# Tuning a helical minibinder against a twin-arginine signal domain protein

The target is a twin-arginine translocation signal domain-containing protein, possibly just one domain of it.

Target sequence: MRVLDTASRRRMLGLLAATALTAALSAAWWQAVGRWSMPLYCIQQRGTVWGGLFETPAGLTPVCPTASTYRTEVRTGQSRVEQYTLPTWAPDALLTPLTRAGYVLREDEIRGPGHYSAFLGRTVPAELFYTAVRDGSGTLITISGSP

The binder is a 64-residue miniprotein with two helices.

Starting sequence: SKKSKKRLKKMMMQFQRNMRIFFQQIERAAKNGDSPEEIEDMMEQFMRMMERFFIRMMRRLAEQ

The site is a face of beta strands bearing Ile110, Phe119, Phe129 and Val133, along with acidic Asp108 and Glu127. Loops and a helix carrying Tyr70 and Glu73 border it. Below, residues numbered up to 64 are the binder's, and higher numbers are the target's.

All structures, and all verdicts on whether binding rises, falls or holds, come from computation rather than measurement. Each trial modifies the reference, meaning the best design so far, and its substitutions carry forward only if it becomes the new reference.

## Trial 1: Positions 10, 17, 45 and 56

Q: In helix 1, Lys10 has no steady contact and Arg17 hydrogen bonds to Ser79 and Gly145. In helix 2, Gln45 rests on Ile110 and Arg56 pairs with Asp108 and Glu127. Where do Lys10 to Leu, Arg17 to Met, Gln45 to Asn and Arg56 to Ala leave binding?

A: Behind the reference, by prediction, with no reliable placement on the target. Met and Ala cannot reproduce the arginines' polar bonds, which may contribute.

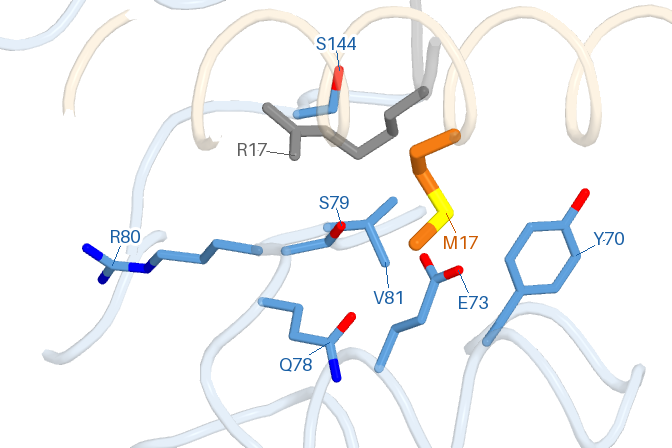
Arg17 to Met near target Glu73, Ser79 and Ser144, with the old side chain grey, the new one orange and target residues blue. These views use one predicted model apiece and draw its polar contacts as dashes; only those that persist from model to model count as bonds in the text.

## Trial 2: Positions 45 and 60

Q: Gln45 touches Ile110, while Arg60, late in helix 2, has no steady partner. Should Gln45 to Asn and Arg60 to Pro leave binding intact?

A: They are predicted to change it for the worse. Asn45 still reaches Ile110 and Pro60 touches nothing, so the contacts offer no explanation. Proline may disrupt the helix.

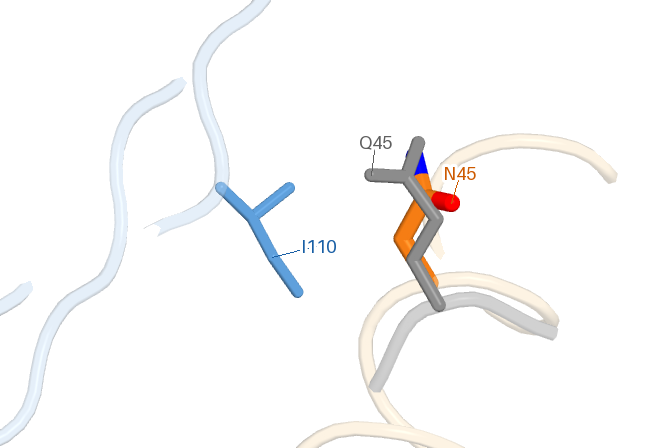
Gln45 to Asn beside target Ile110.

## Trial 3: Positions 32, 45, 52 and 56

Q: Asn32, in helix 1, bonds to the Arg134 backbone, Gln45 meets Ile110, and Arg52 and Arg56 form salt bridges with Asp108. Are Asn32 to Phe, Gln45 to Lys, Arg52 to His and Arg56 to Asp an upgrade?

A: No, a large predicted downgrade, without a trustworthy pose. Removing both arginines and facing an acidic patch with Asp probably turns attraction into repulsion.

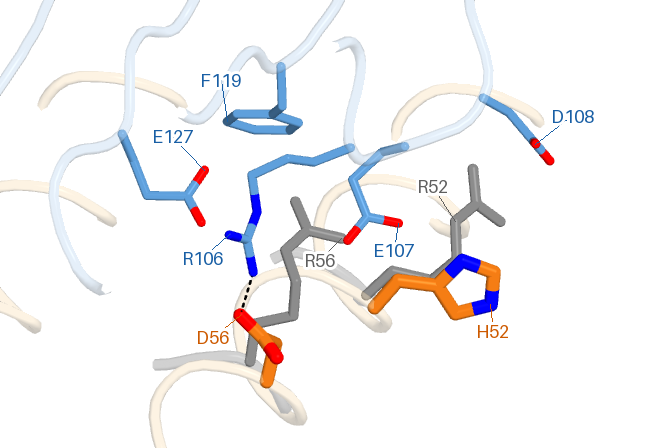
Arg56 to Asp and Arg52 to His near target Arg106, Asp108 and Glu127.

## Trial 4: Positions 14 and 21

Q: In helix 1, Gln14 bonds to Ser146, and Ile21 nestles among Tyr70, Phe129, Thr131 and Thr142. How do Gln14 to Tyr and Ile21 to Trp affect the thermodynamic favourability of binding?

A: It is predicted to go down, and the binding arrangement becomes uncertain. Trp may be too bulky for that enclosed spot, though Tyr14 could share the blame.

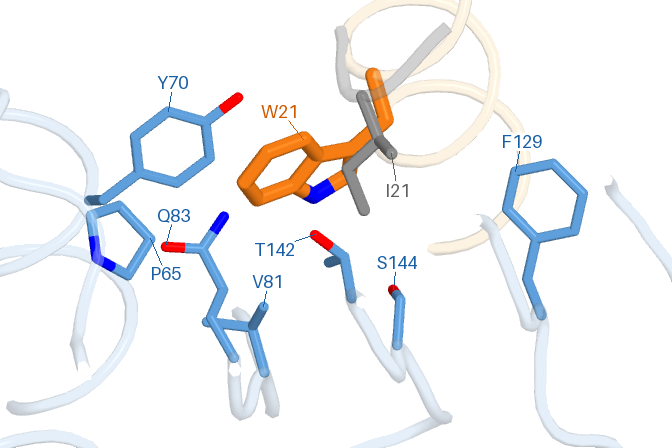
Ile21 to Trp among target Tyr70, Phe129 and Thr142.

## Trial 5: Position 29

Q: Ala29, in helix 1, makes no lasting target contact. Where does the Ala29 to Phe variant stand?

A: Ahead in predicted binding, so it becomes the reference. Phe29 lies against Gly114, His115 and Val133. This lone substitution earns the credit, probably because its ring covers surface that a methyl group cannot reach.

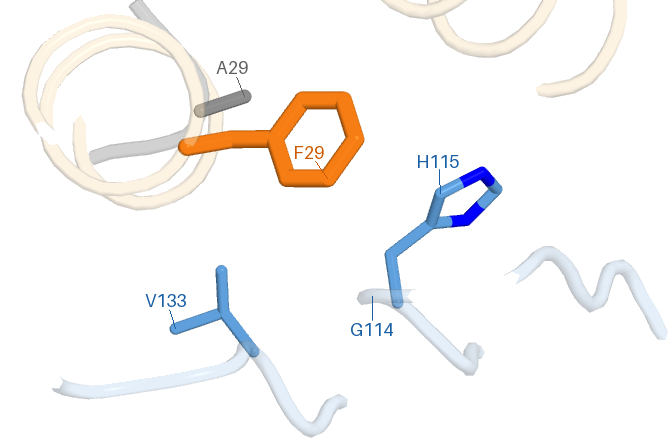
Ala29 to Phe beside target Gly114, His115 and Val133.

## Trial 6: Positions 17, 28, 32 and 56

Q: Arg17 now bonds to Ser144 and Asn32 to the Arg134 backbone. Arg28, in helix 1, pairs with Asp135, and Arg56 with Asp108. Should Arg17 to His, Arg28 to Ile, Asn32 to Glu and Arg56 to Asp change binding?

A: Yes, much for the worse in the model, which cannot settle on a pose. Asp56 facing the acidic patch is again a suspect.

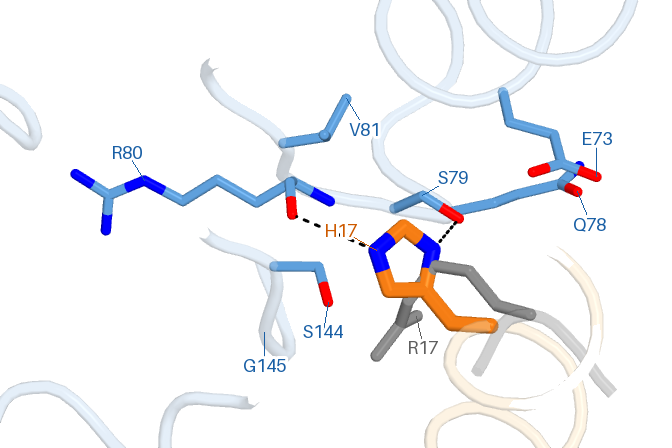
Arg17 to His near target Ser79, Ser144 and Gly145.

## Trial 7: Positions 20, 42, 46 and 64

Q: Arg20, in helix 1, touches Tyr70 and pairs with Glu73. In helix 2, Met42 meets His115 and Phe46 meets Phe129, while terminal Gln64 is free. Are Arg20 to Lys, Met42 to Leu, Phe46 to Leu and Gln64 to Leu an upgrade?

A: No, a steep predicted downgrade, with no dependable pose. The interface swaps preserve charge or greasiness, so side-chain shape may matter here.

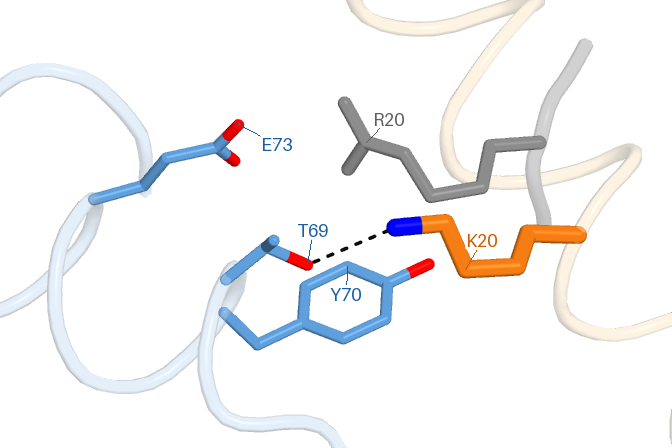
Arg20 to Lys beside target Thr69, Tyr70 and Glu73.

## Trial 8: Positions 18, 20, 49 and 56

Q: Asn18, in helix 1, touches Phe129, and Met49, in helix 2, spreads over Ile110, Phe119 and their neighbours. Arg20 and Arg56 pair with Glu73 and Asp108. How favourable is binding after Asn18 to Asp, Arg20 to Met, Met49 to Leu and Arg56 to Asn?

A: Its predicted favourability drops sharply, and the pose is unresolved. Plausibly, losing the salt bridges and putting charge against Phe129 both hurt.

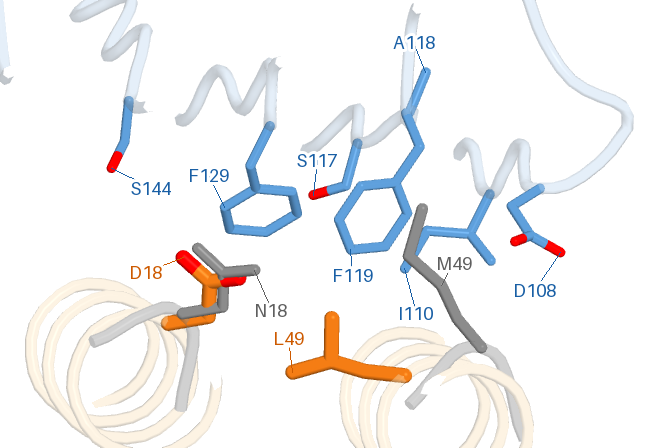
Met49 to Leu and Asn18 to Asp, laid onto the earlier design's pose, near target Ile110, Phe119 and Phe129.

## Trial 9: Positions 17, 28, 38 and 45

Q: Arg17 contacts Ser79 and Ser144, and Arg28 contacts Val133, Leu140 and Asp135. In helix 2, Glu38 grazes Pro113 and Gln45 meets Ile110. Where do Arg17 to Lys, Arg28 to Asp, Glu38 to Lys and Gln45 to Met leave binding?

A: Far behind the reference, as modelled, with no credible placement. Asp28 may repel Asp135 while offering little to the nonpolar residues nearby.

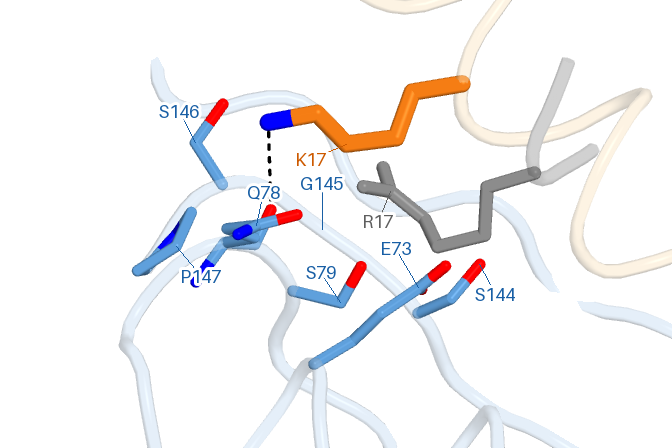
Arg17 to Lys near target Ser79, Ser144 and Gly145.

## Trial 10: Positions 24, 28, 32 and 41

Q: In helix 1, Gln24 bonds to Tyr70, Arg28 pairs with Asp135 and Asn32 bonds to the Arg134 backbone. Asp41, in helix 2, has no steady contact. Should Gln24 to His, Arg28 to Ile, Asn32 to Glu and Asp41 to Glu leave binding intact?

A: They are predicted to improve it, and all carry forward. His24 keeps the Tyr70 bond, Ile28 lies on Val133 and Asp135, and Glu41 stays free. Glu32 bonds to the Gly136 backbone despite the like charge of Asp135. Elsewhere, Gln25 gains bonds to Tyr116 and Ser117, so a better overall fit may offset the lost salt bridge.

Ile28 and Glu32 also appear in trial 6, which points to His17 or Asp56 as the trouble there.

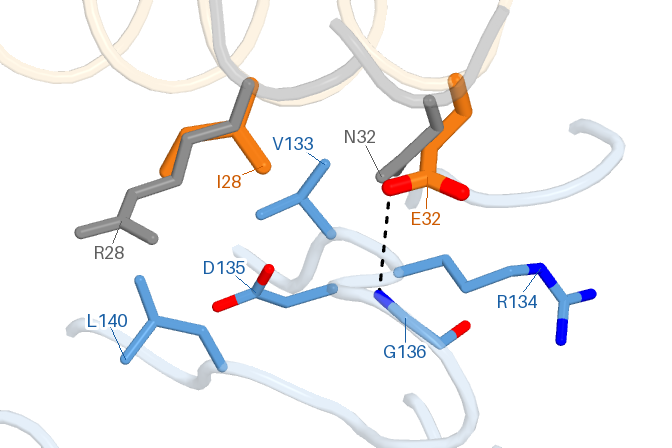
Arg28 to Ile and Asn32 to Glu beside target Val133, Asp135 and Gly136.

## Trial 11: Positions 46 and 57

Q: In helix 2, Phe46 leans on Phe129 and Met57 has no steady partner. Are Phe46 to His and Met57 to Asn an upgrade?

A: Yes, a predicted upgrade, and the new reference. His46 touches Ile110 and hydrogen bonds to Ser117, Asn57 brushes Glu127, and Met50 shifts from Phe119 to Phe129. A polar ring probably suits the serine hydroxyl, although neither substitution is tested alone.

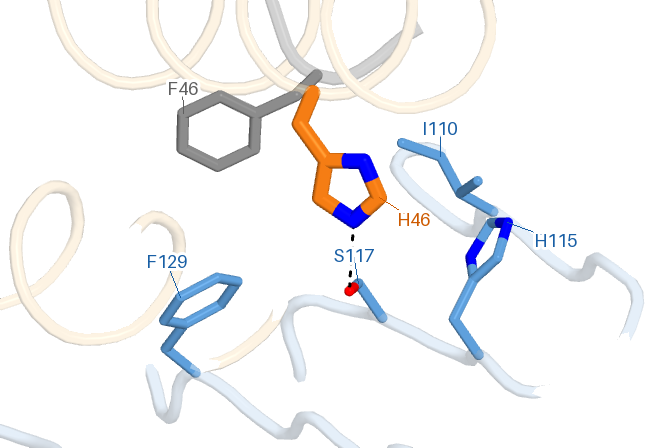
Phe46 to His near target Ile110, Ser117 and Phe129.

## Trial 12: Positions 17, 21, 25 and 34

Q: Arg17 bonds to Ser79, Ser144 and Gly145, and Ile21 sits between Tyr70 and Phe129. Gln25, also in helix 1, bonds to Tyr116, Ser117 and Ala132, while loop residue Asp34 is free. How do Arg17 to Thr, Ile21 to Val, Gln25 to Thr and Asp34 to Asn affect the favourability of binding?

A: It goes up in the prediction, making this the reference. Thr17 retains the Ser79 bond, and Val21 keeps most of its packing while its backbone bonds to Tyr70. Thr25 touches Val133, Asn34 skims Pro113, and Gln14 now bonds to the Glu127 backbone. Smaller side chains may let helix 1 sit closer, outweighing the lost hydrogen bonds.

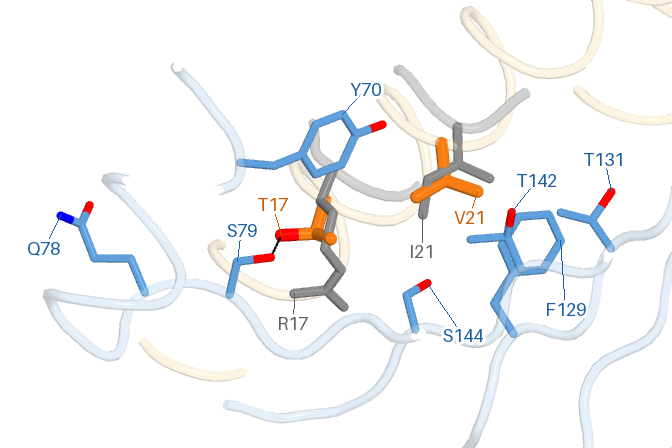
Ile21 to Val and Arg17 to Thr near target Tyr70, Ser79 and Phe129.

## Trial 13: Position 49

Q: Met49 contacts Asp108, Ile110, Ser117, Phe119 and Phe129. Where does the Met49 to Ala variant stand?

A: About level in predicted binding, so the reference stays. Ala49 keeps only Asp108, and the contacts do not explain why this costs so little. A residue can apparently touch a lot without being essential.

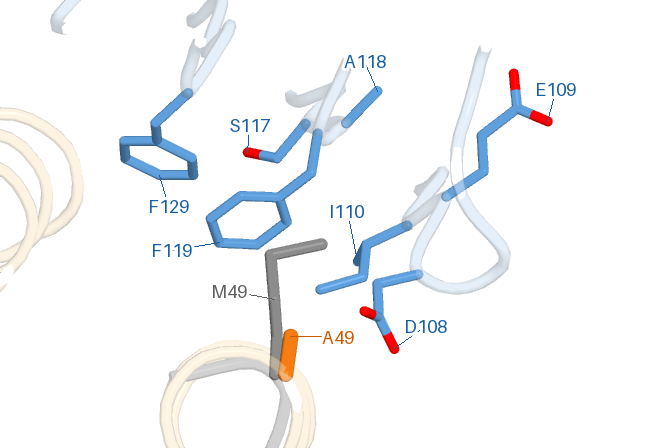
Met49 to Ala over target Asp108, Ile110, Phe119 and Phe129.

## Trial 14: Positions 14, 34, 38 and 45

Q: Gln14 bonds to the Glu127 backbone, Asn34 and Glu38 skim Pro113, and Gln45 meets Ile110. Should Gln14 to Arg, Asn34 to Asp, Glu38 to Leu and Gln45 to Ala change binding?

A: Yes, for the worse, by prediction. Arg14 bonds to Ser146 instead, Asp34 loses contact, Leu38 rests on Pro113 and Ala45 still meets Ile110. Losing the backbone bond may matter, as may Met13 leaving Pro147.

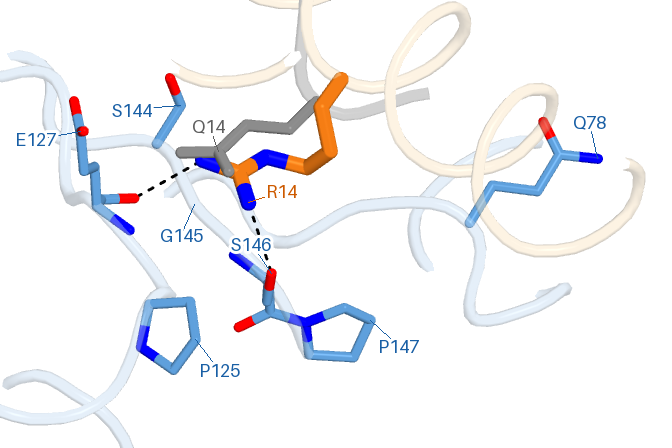
Gln14 to Arg near target Glu127, Gly145 and Ser146.

## Trial 15: Position 18

Q: Asn18 touches Phe129 and hydrogen bonds to Ser144. Is Asn18 to Ser an upgrade?

A: No, more of a predicted sidegrade, and it is not kept. Ser18 holds the Phe129 contact but drops the bond, suggesting that this bond adds little.

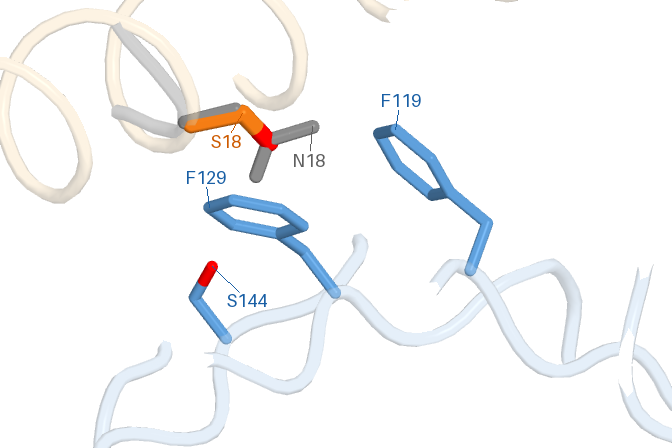
Asn18 to Ser near target Phe119, Phe129 and Ser144.

## Trial 16: Positions 10, 29, 32 and 60

Q: Lys10 grazes Ser146 and Pro147, Phe29 covers Gly114, His115 and Val133, Glu32 bonds to Gly136, and Arg60 now pairs with Glu127. How favourable is binding after Lys10 to Glu, Phe29 to Leu, Glu32 to Leu and Arg60 to Ala?

A: Far less so, the model predicts. Glu10 only brushes Pro147, Leu29 misses Gly114, Leu32 keeps just Arg134, and Ala60 touches Val124. Reduced coverage and the lost polar bonds probably add up.

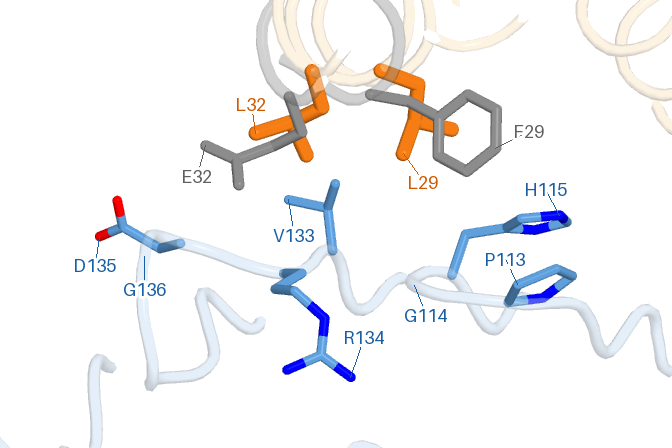
Phe29 to Leu and Glu32 to Leu near target Gly114, Val133 and Arg134.

## Trial 17: Positions 10, 32, 46 and 50

Q: Lys10 grazes the target's tail, Glu32 bonds to Gly136, His46 bonds to Ser117, and Met50 touches Phe129. Where do Lys10 to Arg, Glu32 to Met, His46 to Arg and Met50 to Leu leave binding?

A: Behind the reference, as computed. Arg10 and Leu50 keep similar contacts, and Arg46 even adds a bond to His115. Met32 stays against its loop but loses the hydrogen bond. That loss, or the cost of burying Arg46's charge, could be responsible.

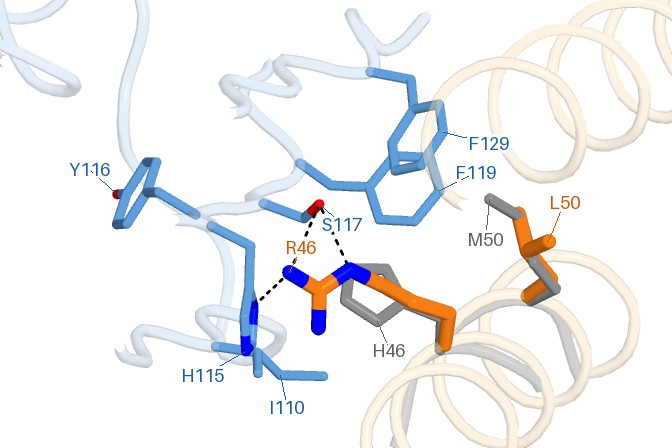
His46 to Arg and Met50 to Leu near target His115, Ser117 and Phe129.

## Trial 18: Positions 16, 28, 32 and 42

Q: Gln16, in helix 1, brushes Glu73, Ile28 and Glu32 lie along the stretch from Val133 to Gly136, and Met42 meets His115. Should Gln16 to Leu, Ile28 to Thr, Glu32 to Ala and Met42 to Thr leave binding intact?

A: No, it is expected to weaken. Leu16 and Ala32 have no steady contacts, Thr28 keeps only Val133, and Thr42 still meets His115. The end of helix 1 likely loses some grip.

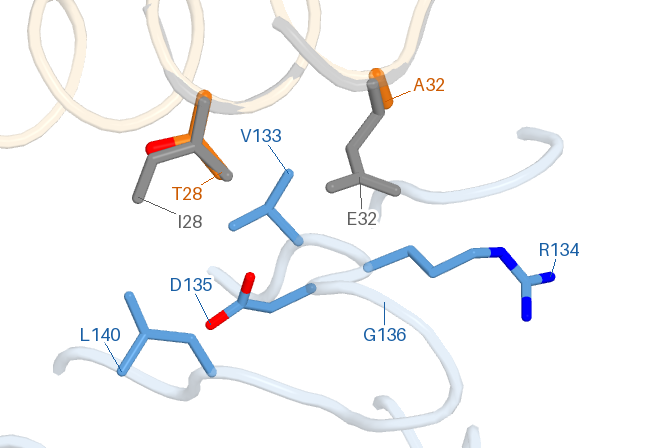
Ile28 to Thr and Glu32 to Ala near target Val133, Asp135 and Gly136.

## Trial 19: Positions 10, 29, 32 and 60

Q: Lys10 skims Pro147, Phe29 reaches Gly114, Glu32 bonds to Gly136, and Arg60 pairs with Glu127. Are Lys10 to Phe, Phe29 to Leu, Glu32 to Asp and Arg60 to Glu an upgrade?

A: No, a large predicted downgrade. Phe10 rests on Pro147, but Leu29 again misses Gly114, Asp32 only grazes Arg134, and Glu60 has no partner. The resemblance to trial 16 suggests a shared cause, and Asp32 hints that reach matters beyond charge.

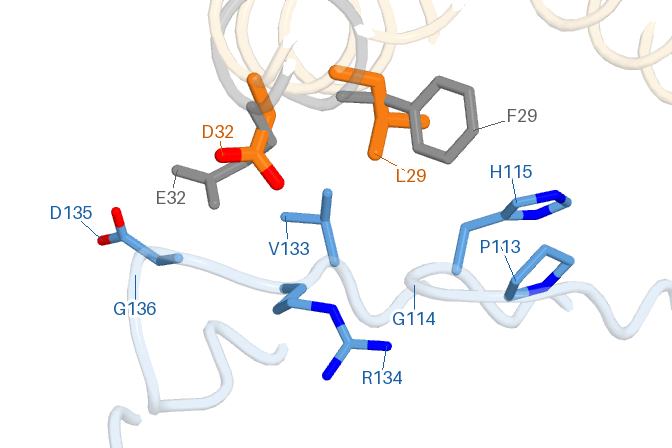
Phe29 to Leu and Glu32 to Asp near target Gly114, Arg134 and Gly136.

## What this target wants

The best design comes from trial 12 and includes the substitutions of trials 5, 10 and 11. It is predicted to bind far better than the start, with a confidently modelled interface.

Final sequence: SKKSKKRLKKMMMQFQTNMRVFFHTIEIFAKEGNSPEEIEEMMEQHMRMMERFFIRNMRRLAEQ

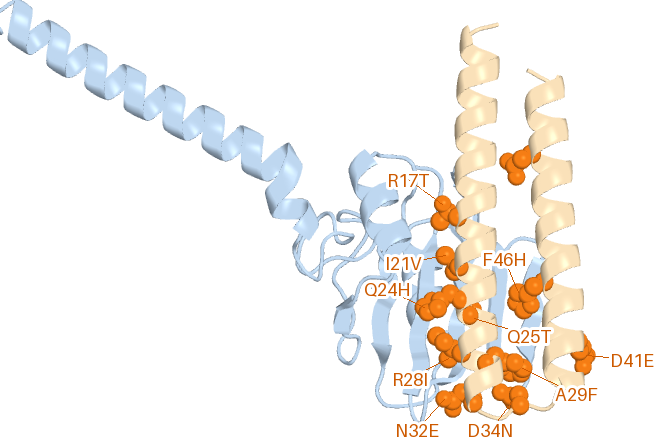
The final complex, with the target pale blue, the binder pale orange and side chains that differ from the start as orange spheres.

On helix 1, the predictions favour an aromatic ring at position 29 against the target's Gly114, His115 and Val133, the only gain traced to a single substitution. Grouped substitutions support compact residues at 17, 21 and 25, a branched hydrophobe at 28, and a Glu at 32 that reaches the Gly136 backbone. They also favour keeping Arg20 opposite Glu73.

On helix 2, they favour His46 beside Ser117, and arginines at 52, 56 and 60 facing Asp108 and Glu127. Met50 and Phe53 cover the target's phenylalanines, though Phe53 is never varied. Ala at 49 and Ser at 18 are each tolerated.

The predictions disfavour designs with Trp at 21, Leu at 29, Pro at 60, or acidic residues at 28, 56 or 60. Each comes with other substitutions, so these warnings remain inferences.